Biochemist: The target is a Dabb family protein from Dyadobacter, and the binder is an antibody Fv, numbered sequentially along each chain shown.
Target sequence: MFVHNVFFWLKDKENEESRKALHAGLETLKGIESIVSVYIGTPASTRRPVIDASYDFAEIMIFDDEAGHDVYQIHPLHTKFVEDCAHLWEKVVIYDVEA
Starting design, heavy (H:) and light (L:) chains: VH: QVQLPESGPRLVKPSETLSLTCSVSGESISSSDAQWTWIRQHPGKGLEWIGNIFKGTIIFYSPSLKTRLTISIDTSKNQFYLRLNSATAADTAVYYCARINIELKKKKKKIIYEQVWGQGTTVTVSS VL: DIVMTQSPLSLPVTPGEPASISCRSSQSDLNSDTKILVDWYLQKPGQSPQLLIYLKSYRASGVPDRFSGSGSGTYFTLKISRVEAEDVGVYYCMQMTQLPPTFGQGTKVEIK

The predicted pose of the binder on its target:
Amino acid sequence: MFVHNVFFWLKDKENEESRKALHAGLETLKGIESIVSVYIGTPASTRRPVIDASYDFAEIMIFDDEAGHDVYQIHPLHTKFVEDCAHLWEKVVIYDVEA
Amino acid sequence: QVQLPESGPRLVKPSETLSLTCSVSGESISSSDAQWTWIRQHPGKGLEWIGNIFKGTIIFYSPSLKTRLTISIDTSKNQFYLRLNSATAADTAVYYCARINIELKKKKKKIIYEQVWGQGTTVTVSS
Amino acid sequence: DIVMTQSPLSLPVTPGEPASISCRSSQSDLNSDTKILVDWYLQKPGQSPQLLIYLKSYRASGVPDRFSGSGSGTYFTLKISRVEAEDVGVYYCMQMTQLPPTFGQGTKVEIK
């Protein structure tokens, strides 16, 4: 099982249009068939020194294997998402997990 | 069996529009998850991706051609099109259309990567 | 654009010998790390290109097992374990991770 965890920091986190655009873009990725499960969200309310709540959006995607993730990465919907939305964020951090 | 013959004028004058048609048989473009693609090959040189259309509405263009390039679809004719405005000698090439498809076969949990290419059509841009 | 650089550009071979073609991708600015995924094509004389290897290491349907692909990061290799006469033509690598997809300049394989 391959788990693809993506965390986004917006250039302008107080701009509601940017937030809506990124969220809408992330929702379009759900159309990619190689995804077993997907979760899109924002930081929970938990706060402790070990909790990094500085990101604006998270996308958690589960694939059967790395090949499923590779298909996702080259899928036209993913390409369109990057083309439409990459200008909205200043930083992306990815944690890929093999289980 | 999917087939993709390319058609259009073989000679185009400089500054005119290069127009090509890819006629698809064996599959409906409107219901397909394939990427309906244009690729060209310059004389004595390598391959260059031009653009594609996905699900009839999502279109990607090569950045170097984008200002002159239109890719469109006619689902009733099962065809997709290439139009390249303001042609120059640099647009002389063999033009291919291609069906590029990546599927997940859910029953087999198998990724299938399939491609079908047309035979190509030579377009010369010359006075 | 990601530039794909092939080496060698010309590869004379003797049937029965192994052959190896390399492809190196340039780095480009993205907001995230770039994973480069490479396809390999063969264009036999007078034919359209045909897919040999996809997603770095998977053989396309009907491709003999003498063809293999490998690589990581920015460096990728196509190997032919025993070249046959029917393997002549121009080999291209292509990346499709970033728009636009880009091809290497080609490696011409011919019988010496």
Every pose, contact and ranking we discuss is a model's prediction, and none has been measured. The first design carries L:Y58L + L:T97R. In the starting design, L:Tyr58 in CDR-L2 rests against the target's Ala67, while L:Thr97 in CDR-L3 only grazes Gln73 and Ile74. What happens?

Structural biologist: It ranks worse than the starting design, which stays the best so far. L:Leu58 finds no lasting partner on the target, while L:Arg97 lies along the target's Gln73 and hydrogen-bonds to it. Perhaps the new polar contact doesn't make up for the lost aromatic one, but the two mutations can't be separated.

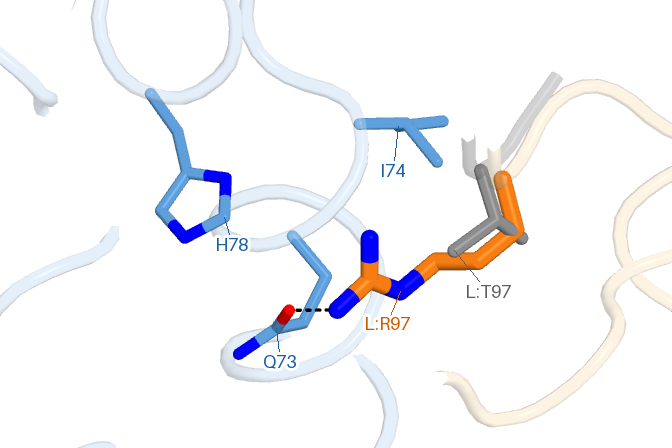
L:T97R beside the target's Gln73, Ile74 and His78, with the old side chain in gray, the new one in orange and target residues in blue. The close-ups each come from a single predicted structure, whose polar contacts are dashed; a bond that most other predictions lack is treated as absent in the text.

Biochemist: Next, L:K35R + L:Y58D. L:Lys35 in CDR-L1 forms salt bridges with the target's Glu66 and Asp70, lies against Asp70, and hydrogen-bonds to Gln73 through its backbone. L:Tyr58 is again the residue on Ala67.

Structural biologist: Binding is predicted to weaken, so the starting design is kept. L:Arg35 holds both salt bridges and the backbone bond, and adds a hydrogen bond to the target's His69. L:Asp58 touches nothing steadily. Elsewhere, H:Phe54 loses Leu77 and H:Ile102 loses Val71. One plausible factor is charge: L:Asp58 adds a negative group to a binder facing the acidic Glu66 and Asp70.

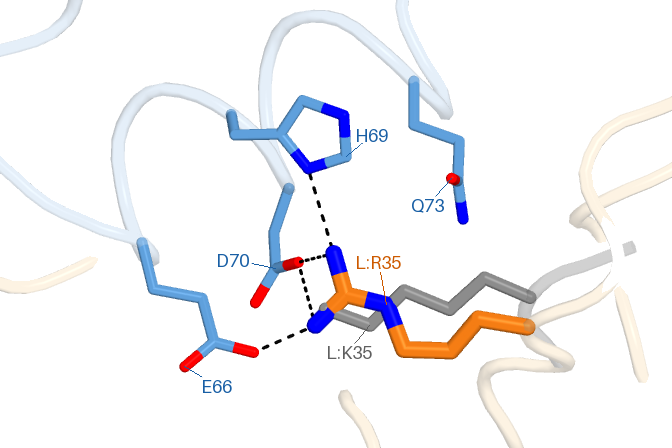
L:K35R beside the target's Glu66, His69, Asp70 and Gln73.

Biochemist: What about H:Q35F + L:T97S? H:Gln35 in CDR-H1 sits against the target's Pro76, and L:Thr97 has only its slight contact with Gln73 and Ile74.

Structural biologist: This one also ranks worse, and the best design so far is unchanged. H:Phe35 reaches both His75 and Pro76 on the target, and L:Ser97 stays a marginal contact. The light chain even gains hydrogen bonds to the target's His4, Trp89 and Glu90. But three CDR-H2 residues lose ground: H:Phe54 leaves Pro76, H:Ile58 leaves Lys80 and H:Phe60 leaves Thr79. The bulkier H:Phe35 may be crowding them.

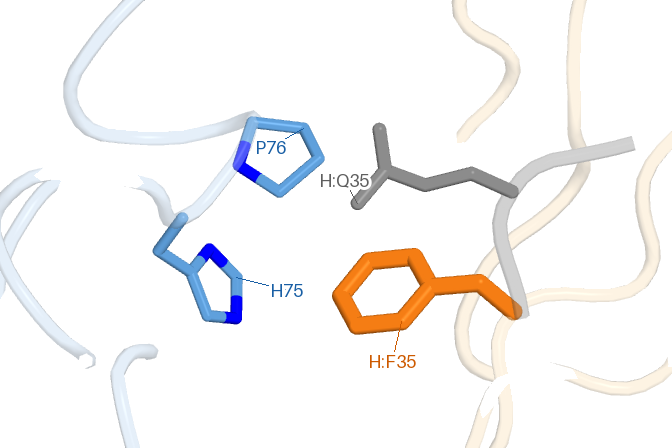
H:Q35F beside the target's His75 and Pro76.

Biochemist: Then L:N31K + L:L99Y. L:Asn31 in CDR-L1 has no steady contact with the target, and L:Leu99 in CDR-L3 is only marginally near Glu83.

Structural biologist: The prediction is weaker binding, and the starting design remains the one to beat. L:Lys31 is still without a partner, while L:Tyr99 now rests on the target's Thr79. Nothing in these contacts explains the drop.

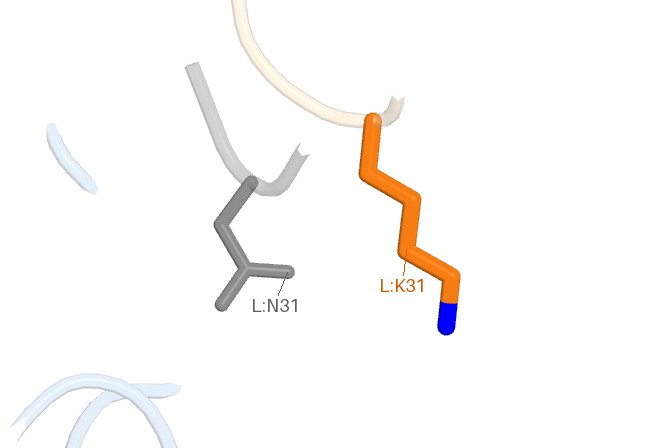
L:N31K, with the old binder laid onto the new pose and no target residue close enough to be drawn.

Biochemist: Now H:K106R + L:M96Q. H:Lys106, in CDR-H3, comes only loosely near the target's Glu33. L:Met96, in CDR-L3, sits on Ile74.

Structural biologist: This design ranks better and becomes the best so far, so both mutations are carried forward. H:Arg106 forms a salt bridge with the target's Asp64 and lies against Ser34 and Val36. L:Gln96 keeps its place on Ile74, where L:Thr97 joins it, and H:Leu104 now meets Val71. The new charge pairing at H:106 is a likely contributor, though the mutations arrive together.

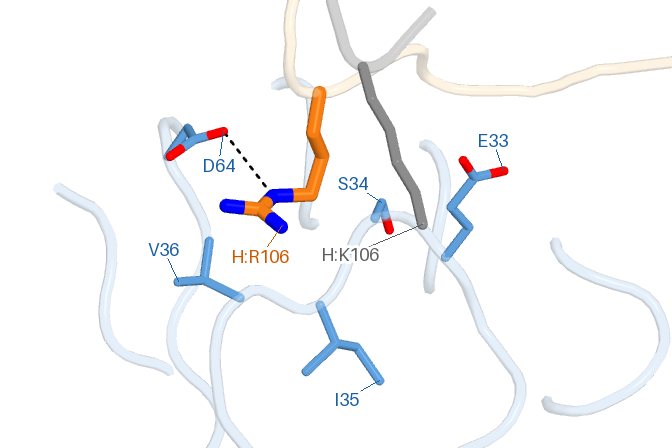
H:K106R beside the target's Glu33, Ser34, Ile35, Val36 and Asp64.

Biochemist: On that background, H:K109R + L:T97S. H:Lys109 in CDR-H3 has no steady partner, and L:Thr97 now rests on the target's Ile74.

Structural biologist: It ranks about level with the best design so far, which is kept. H:Arg109 picks up a salt bridge with the target's Asp65, while L:Ser97 has a weaker hold on Ile74. L:Asn31 and L:Asp33 add hydrogen bonds to Trp89, Glu90 and Gln73. Possibly the gains and the loss at L:97 cancel out; the contacts alone can't settle it.

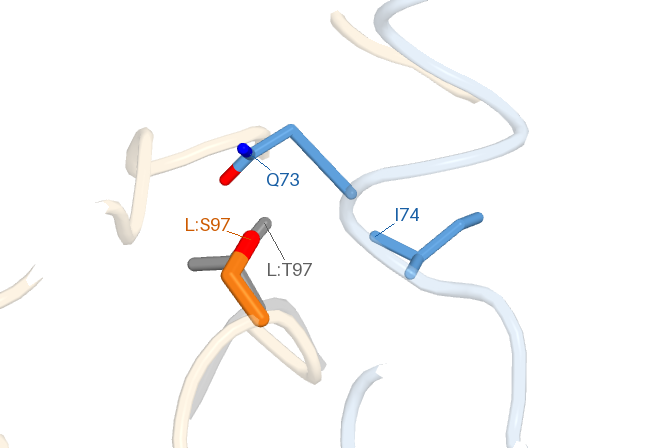
L:T97S beside the target's Gln73 and Ile74.

Biochemist: Next is H:I111V + L:K35A. H:Ile111 in CDR-H3 sits against the target's Val71. L:Lys35 still has its salt bridges to Glu66 and Asp70 and its backbone bond to Gln73.

Structural biologist: Weaker binding is predicted, and neither mutation is kept. H:Val111 stays on Val71, but L:Ala35 merely brushes Gln73. H:Leu104 also loses Val71, and H:Arg106 loses Ser34. The likeliest reason is that alanine has no charge to answer the target's two acids.

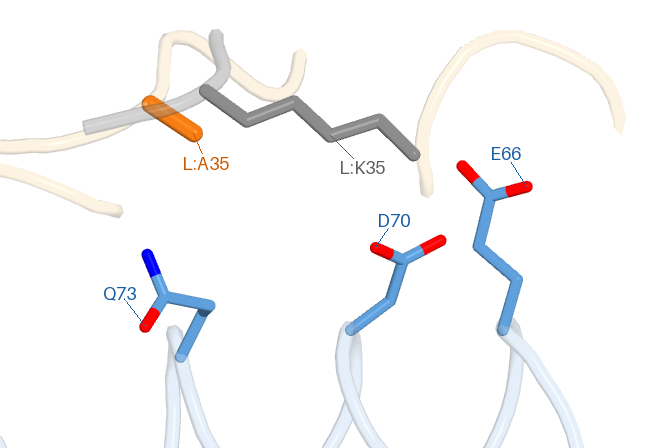
L:K35A beside the target's Glu66, Asp70 and Gln73.

Biochemist: How does H:R106Y + L:L55I do? H:Arg106 has the salt bridge with the target's Asp64 and the contacts with Ser34 and Val36. L:Leu55 in CDR-L2 lies only lightly near Asp70, Val71 and Ile74.

Structural biologist: It ranks far worse, so H:Arg106 and L:Leu55 stay. H:Tyr106 is left with faint contacts to Val36 and Asp64, even though L:Ile55 settles more firmly on the target's Asp70 and Ile74. Tyrosine can't replace arginine's positive charge beside Asp64, which may account for part of the fall.

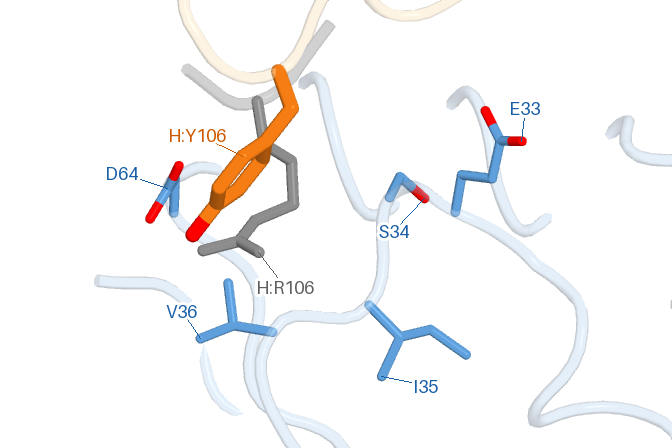
H:R106Y beside the target's Glu33, Ser34, Ile35, Val36 and Asp64.

Biochemist: The same two positions change again in H:R106I + L:L55R, starting from the same contacts.

Structural biologist: Again the design ranks worse, and the best so far stands. H:Ile106 has no steady contact with the target, while L:Arg55 lies against Val71. As with tyrosine, the salt bridge to Asp64 is gone, and an uncharged side chain has no way to restore it.

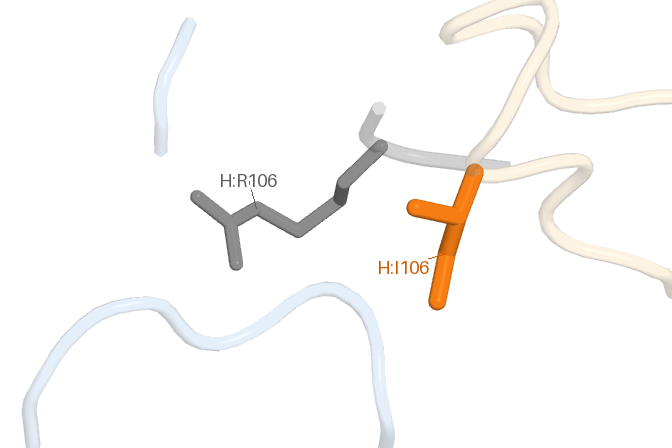
H:R106I, with the old binder laid onto the new pose and no target residue close enough to be drawn.

Biochemist: Consider H:F60W + H:L104V. H:Phe60 in CDR-H2 covers the target's Pro76, Thr79 and Lys80. H:Leu104 in CDR-H3 sits on Ser34 and Val71.

Structural biologist: Binding is predicted to weaken, and both original residues are retained. Yet H:Trp60 keeps all three contacts and adds a hydrogen bond to the target's Glu83, and H:Val104 keeps both of its own. H:Phe54 does lose His75, but other residues gain contacts, so the picture doesn't explain the result.

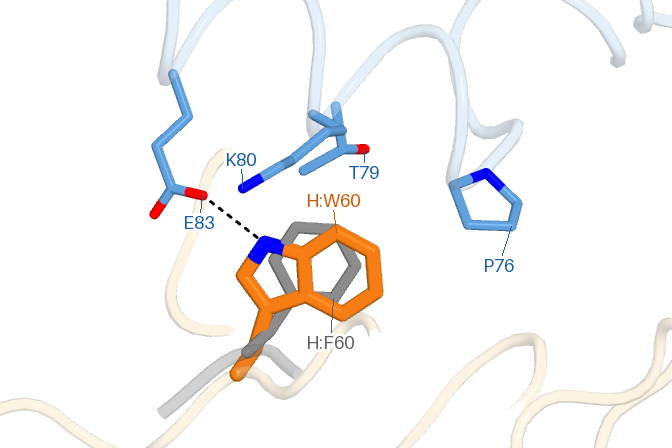
H:F60W beside the target's Pro76, Thr79, Lys80 and Glu83.

Biochemist: And H:I58Y + L:K35R? H:Ile58 in CDR-H2 rests on the target's Lys80, and L:Lys35 is the residue bridging Glu66 and Asp70.

Structural biologist: Also worse in the ranking, with no change to the best so far. H:Tyr58 spans Leu77 and Lys80 on the target. L:Arg35 preserves both salt bridges and the backbone bond to Gln73, but rests on Glu66 instead of Asp70. L:Thr97 loses Ile74. The main contacts survive, so the cause is unclear.

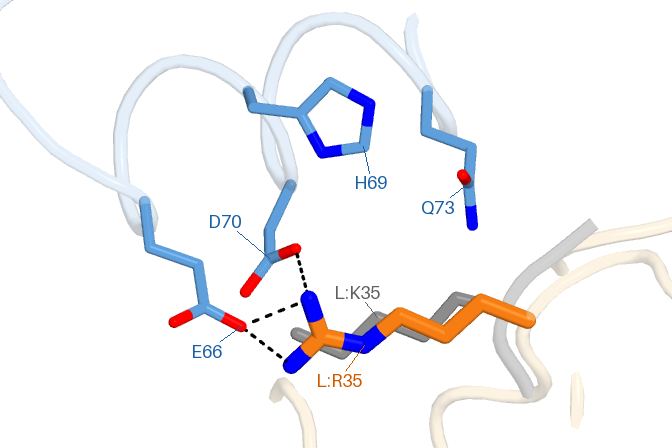
L:K35R beside the target's Glu66, His69, Asp70 and Gln73.

Biochemist: Next, H:F60Y + L:L55F. H:Phe60 still covers Pro76, Thr79 and Lys80, and L:Leu55 has its light contacts with Asp70, Val71 and Ile74.

Structural biologist: The drop is large: it ranks far worse, and the best design so far is kept. H:Tyr60 hydrogen-bonds to the target's backbone at Pro76 and Lys80, but rests only on Thr79. L:Phe55 sits more firmly on its three neighbors. In CDR-H3, H:Leu104 loses Val71 and H:Arg106 loses Ser34. Polar bonds at H:60 may be a poor trade for greasy contact, though the pair hides each share.

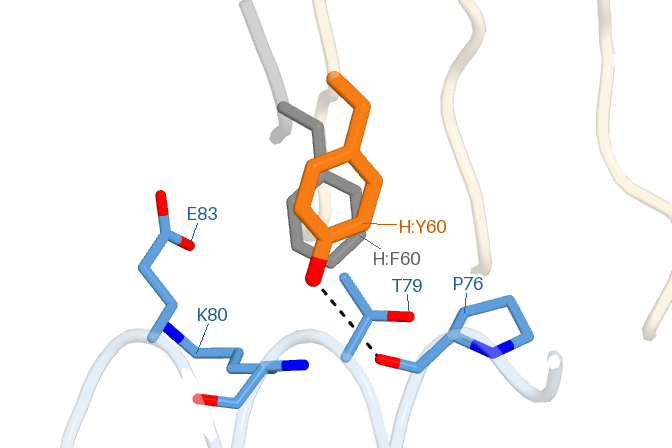
H:F60Y beside the target's Pro76, Thr79, Lys80 and Glu83.

Biochemist: Then H:F54H + H:L104S. H:Phe54 in CDR-H2 covers the target's His75, Pro76 and Leu77, and H:Leu104 sits on Ser34 and Val71.

Structural biologist: It ranks worse, and neither mutation goes forward. H:His54 retains only Pro76. H:Ser104 shifts to Glu33 and Ser34, giving up Val71, and H:Ile58 loses Lys80. Both replacements are more polar than the originals, which probably suits these largely greasy contacts less well.

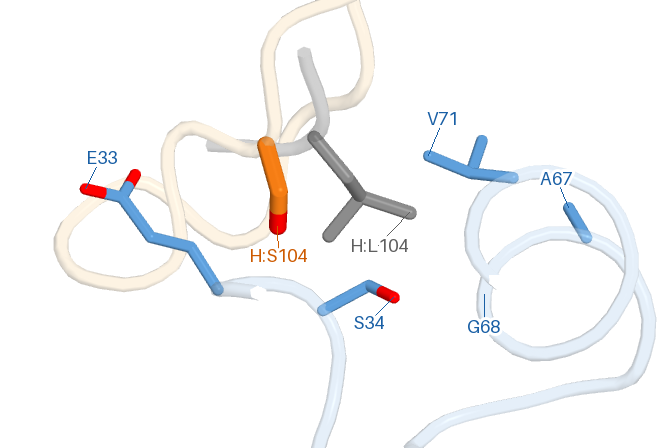
H:L104S beside the target's Glu33, Ser34, Ala67, Gly68 and Val71.

Biochemist: What of L:L55R + L:Q96R? L:Leu55 has only light contacts, and L:Gln96 rests on the target's Ile74.

Structural biologist: Weaker binding is predicted, so the best so far is unchanged. L:Arg55 forms a salt bridge with the target's Asp70 and also reaches Ala67, while L:Arg96 remains on Ile74. H:Phe54 loses Leu77. Placing a charge on greasy Ile74 may cost something, but the contacts give no firm answer.

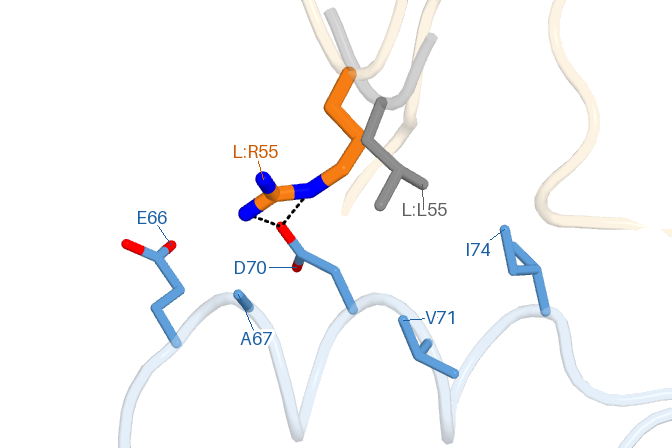
L:L55R beside the target's Glu66, Ala67, Asp70, Val71 and Ile74.

Biochemist: Now H:F60Q + L:L37K. H:Phe60 has its usual three neighbors, and L:Leu37 in CDR-L1 lies against the target's Asp70.

Structural biologist: This ranks worse too, and H:Phe60 and L:Leu37 remain. H:Gln60 hydrogen-bonds to Thr79 and Glu83 but loses Pro76. L:Lys37 forms salt bridges with the target's Glu66 and Asp70, just as L:Lys35 loses its own to the same acids. The new lysine seems to replace that charge pairing, not add to it.

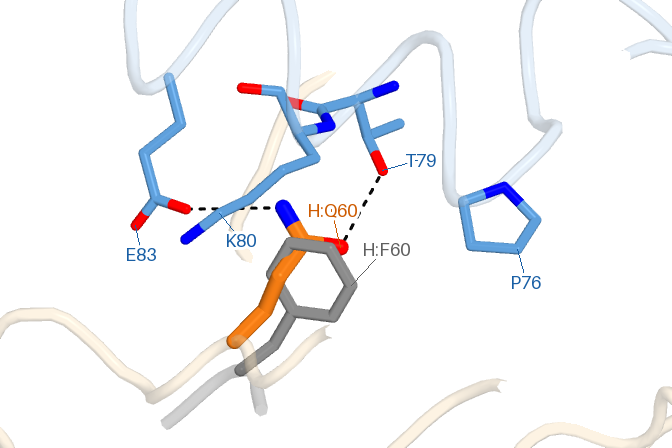
H:F60Q beside the target's Pro76, Thr79, Lys80 and Glu83.

Biochemist: Take H:L104Y + L:S32L. H:Leu104 sits on the target's Ser34 and Val71, and L:Ser32 in CDR-L1 has no steady partner.

Structural biologist: It ranks better and replaces the best design so far, with both mutations kept. H:Tyr104 spreads over the target's Ser34, Asp65, Ala67, Gly68 and Val71, and hydrogen-bonds to Asp65. L:Leu32 only skims Val82 and Ala86. Nearby, H:Lys109 meets Asp64 and H:Ile111 regains Ala67. Tyrosine's larger, aromatic and partly polar side chain is a likely contributor, but L:S32L isn't tested separately.

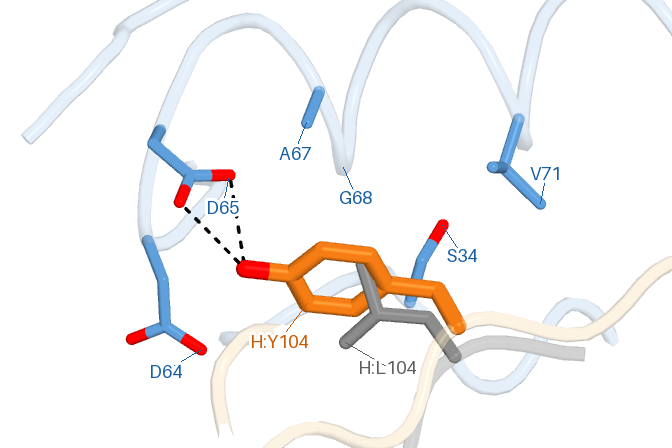
H:L104Y beside the target's Ser34, Asp64, Asp65, Ala67, Gly68 and Val71.

Biochemist: So which design finishes on top?

Structural biologist: That one, with H:L104Y, H:K106R, L:S32L and L:M96Q. It ranks far better than the starting design, and its interface is predicted with confidence.
Final design, heavy and light chains: VH: QVQLPESGPRLVKPSETLSLTCSVSGESISSSDAQWTWIRQHPGKGLEWIGNIFKGTIIFYSPSLKTRLTISIDTSKNQFYLRLNSATAADTAVYYCARINIEYKRKKKKIIYEQVWGQGTTVTVSS VL: DIVMTQSPLSLPVTPGEPASISCRSSQSDLNLDTKILVDWYLQKPGQSPQLLIYLKSYRASGVPDRFSGSGSGTYFTLKISRVEAEDVGVYYCMQQTQLPPTFGQGTKVEIK

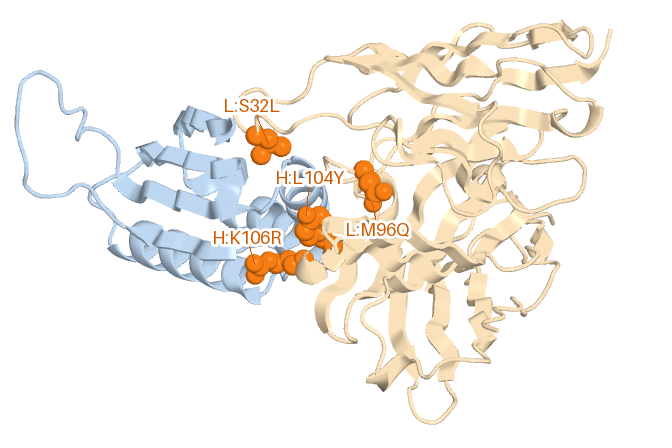
The whole final complex, with the target in pale blue, the binder in pale orange and the side chains that differ from the start as orange spheres.

Biochemist: What does this target want from a binder?

Structural biologist: The predictions favor positive charge facing its acids, and greasy or aromatic side chains over the surface between them. At H:106, arginine suits Asp64; tyrosine and isoleucine both rank lower. At L:35, lysine pairs with Glu66 and Asp70. Alanine loses that pairing, and arginine keeps it yet still sits in two lower-ranked designs.

Biochemist: And the greasy positions?

Structural biologist: H:104 favors tyrosine, across Ala67, Gly68 and Val71 with Asp65 in reach; valine and serine fare worse. H:60 favors phenylalanine on Pro76, Thr79 and Lys80, over tryptophan, tyrosine or glutamine. H:Phe54 and H:Ile58 are also best left alone, on thinner evidence.

Biochemist: What should a designer avoid?

Structural biologist: Avoid removing the charges that face Asp64, Glu66 and Asp70, or swapping H:Phe60 for a more polar residue. Don't count contacts as proof, either: several designs gain hydrogen bonds or salt bridges and still rank worse. Every design here changes two residues at once, so each lesson about a single position remains an inference.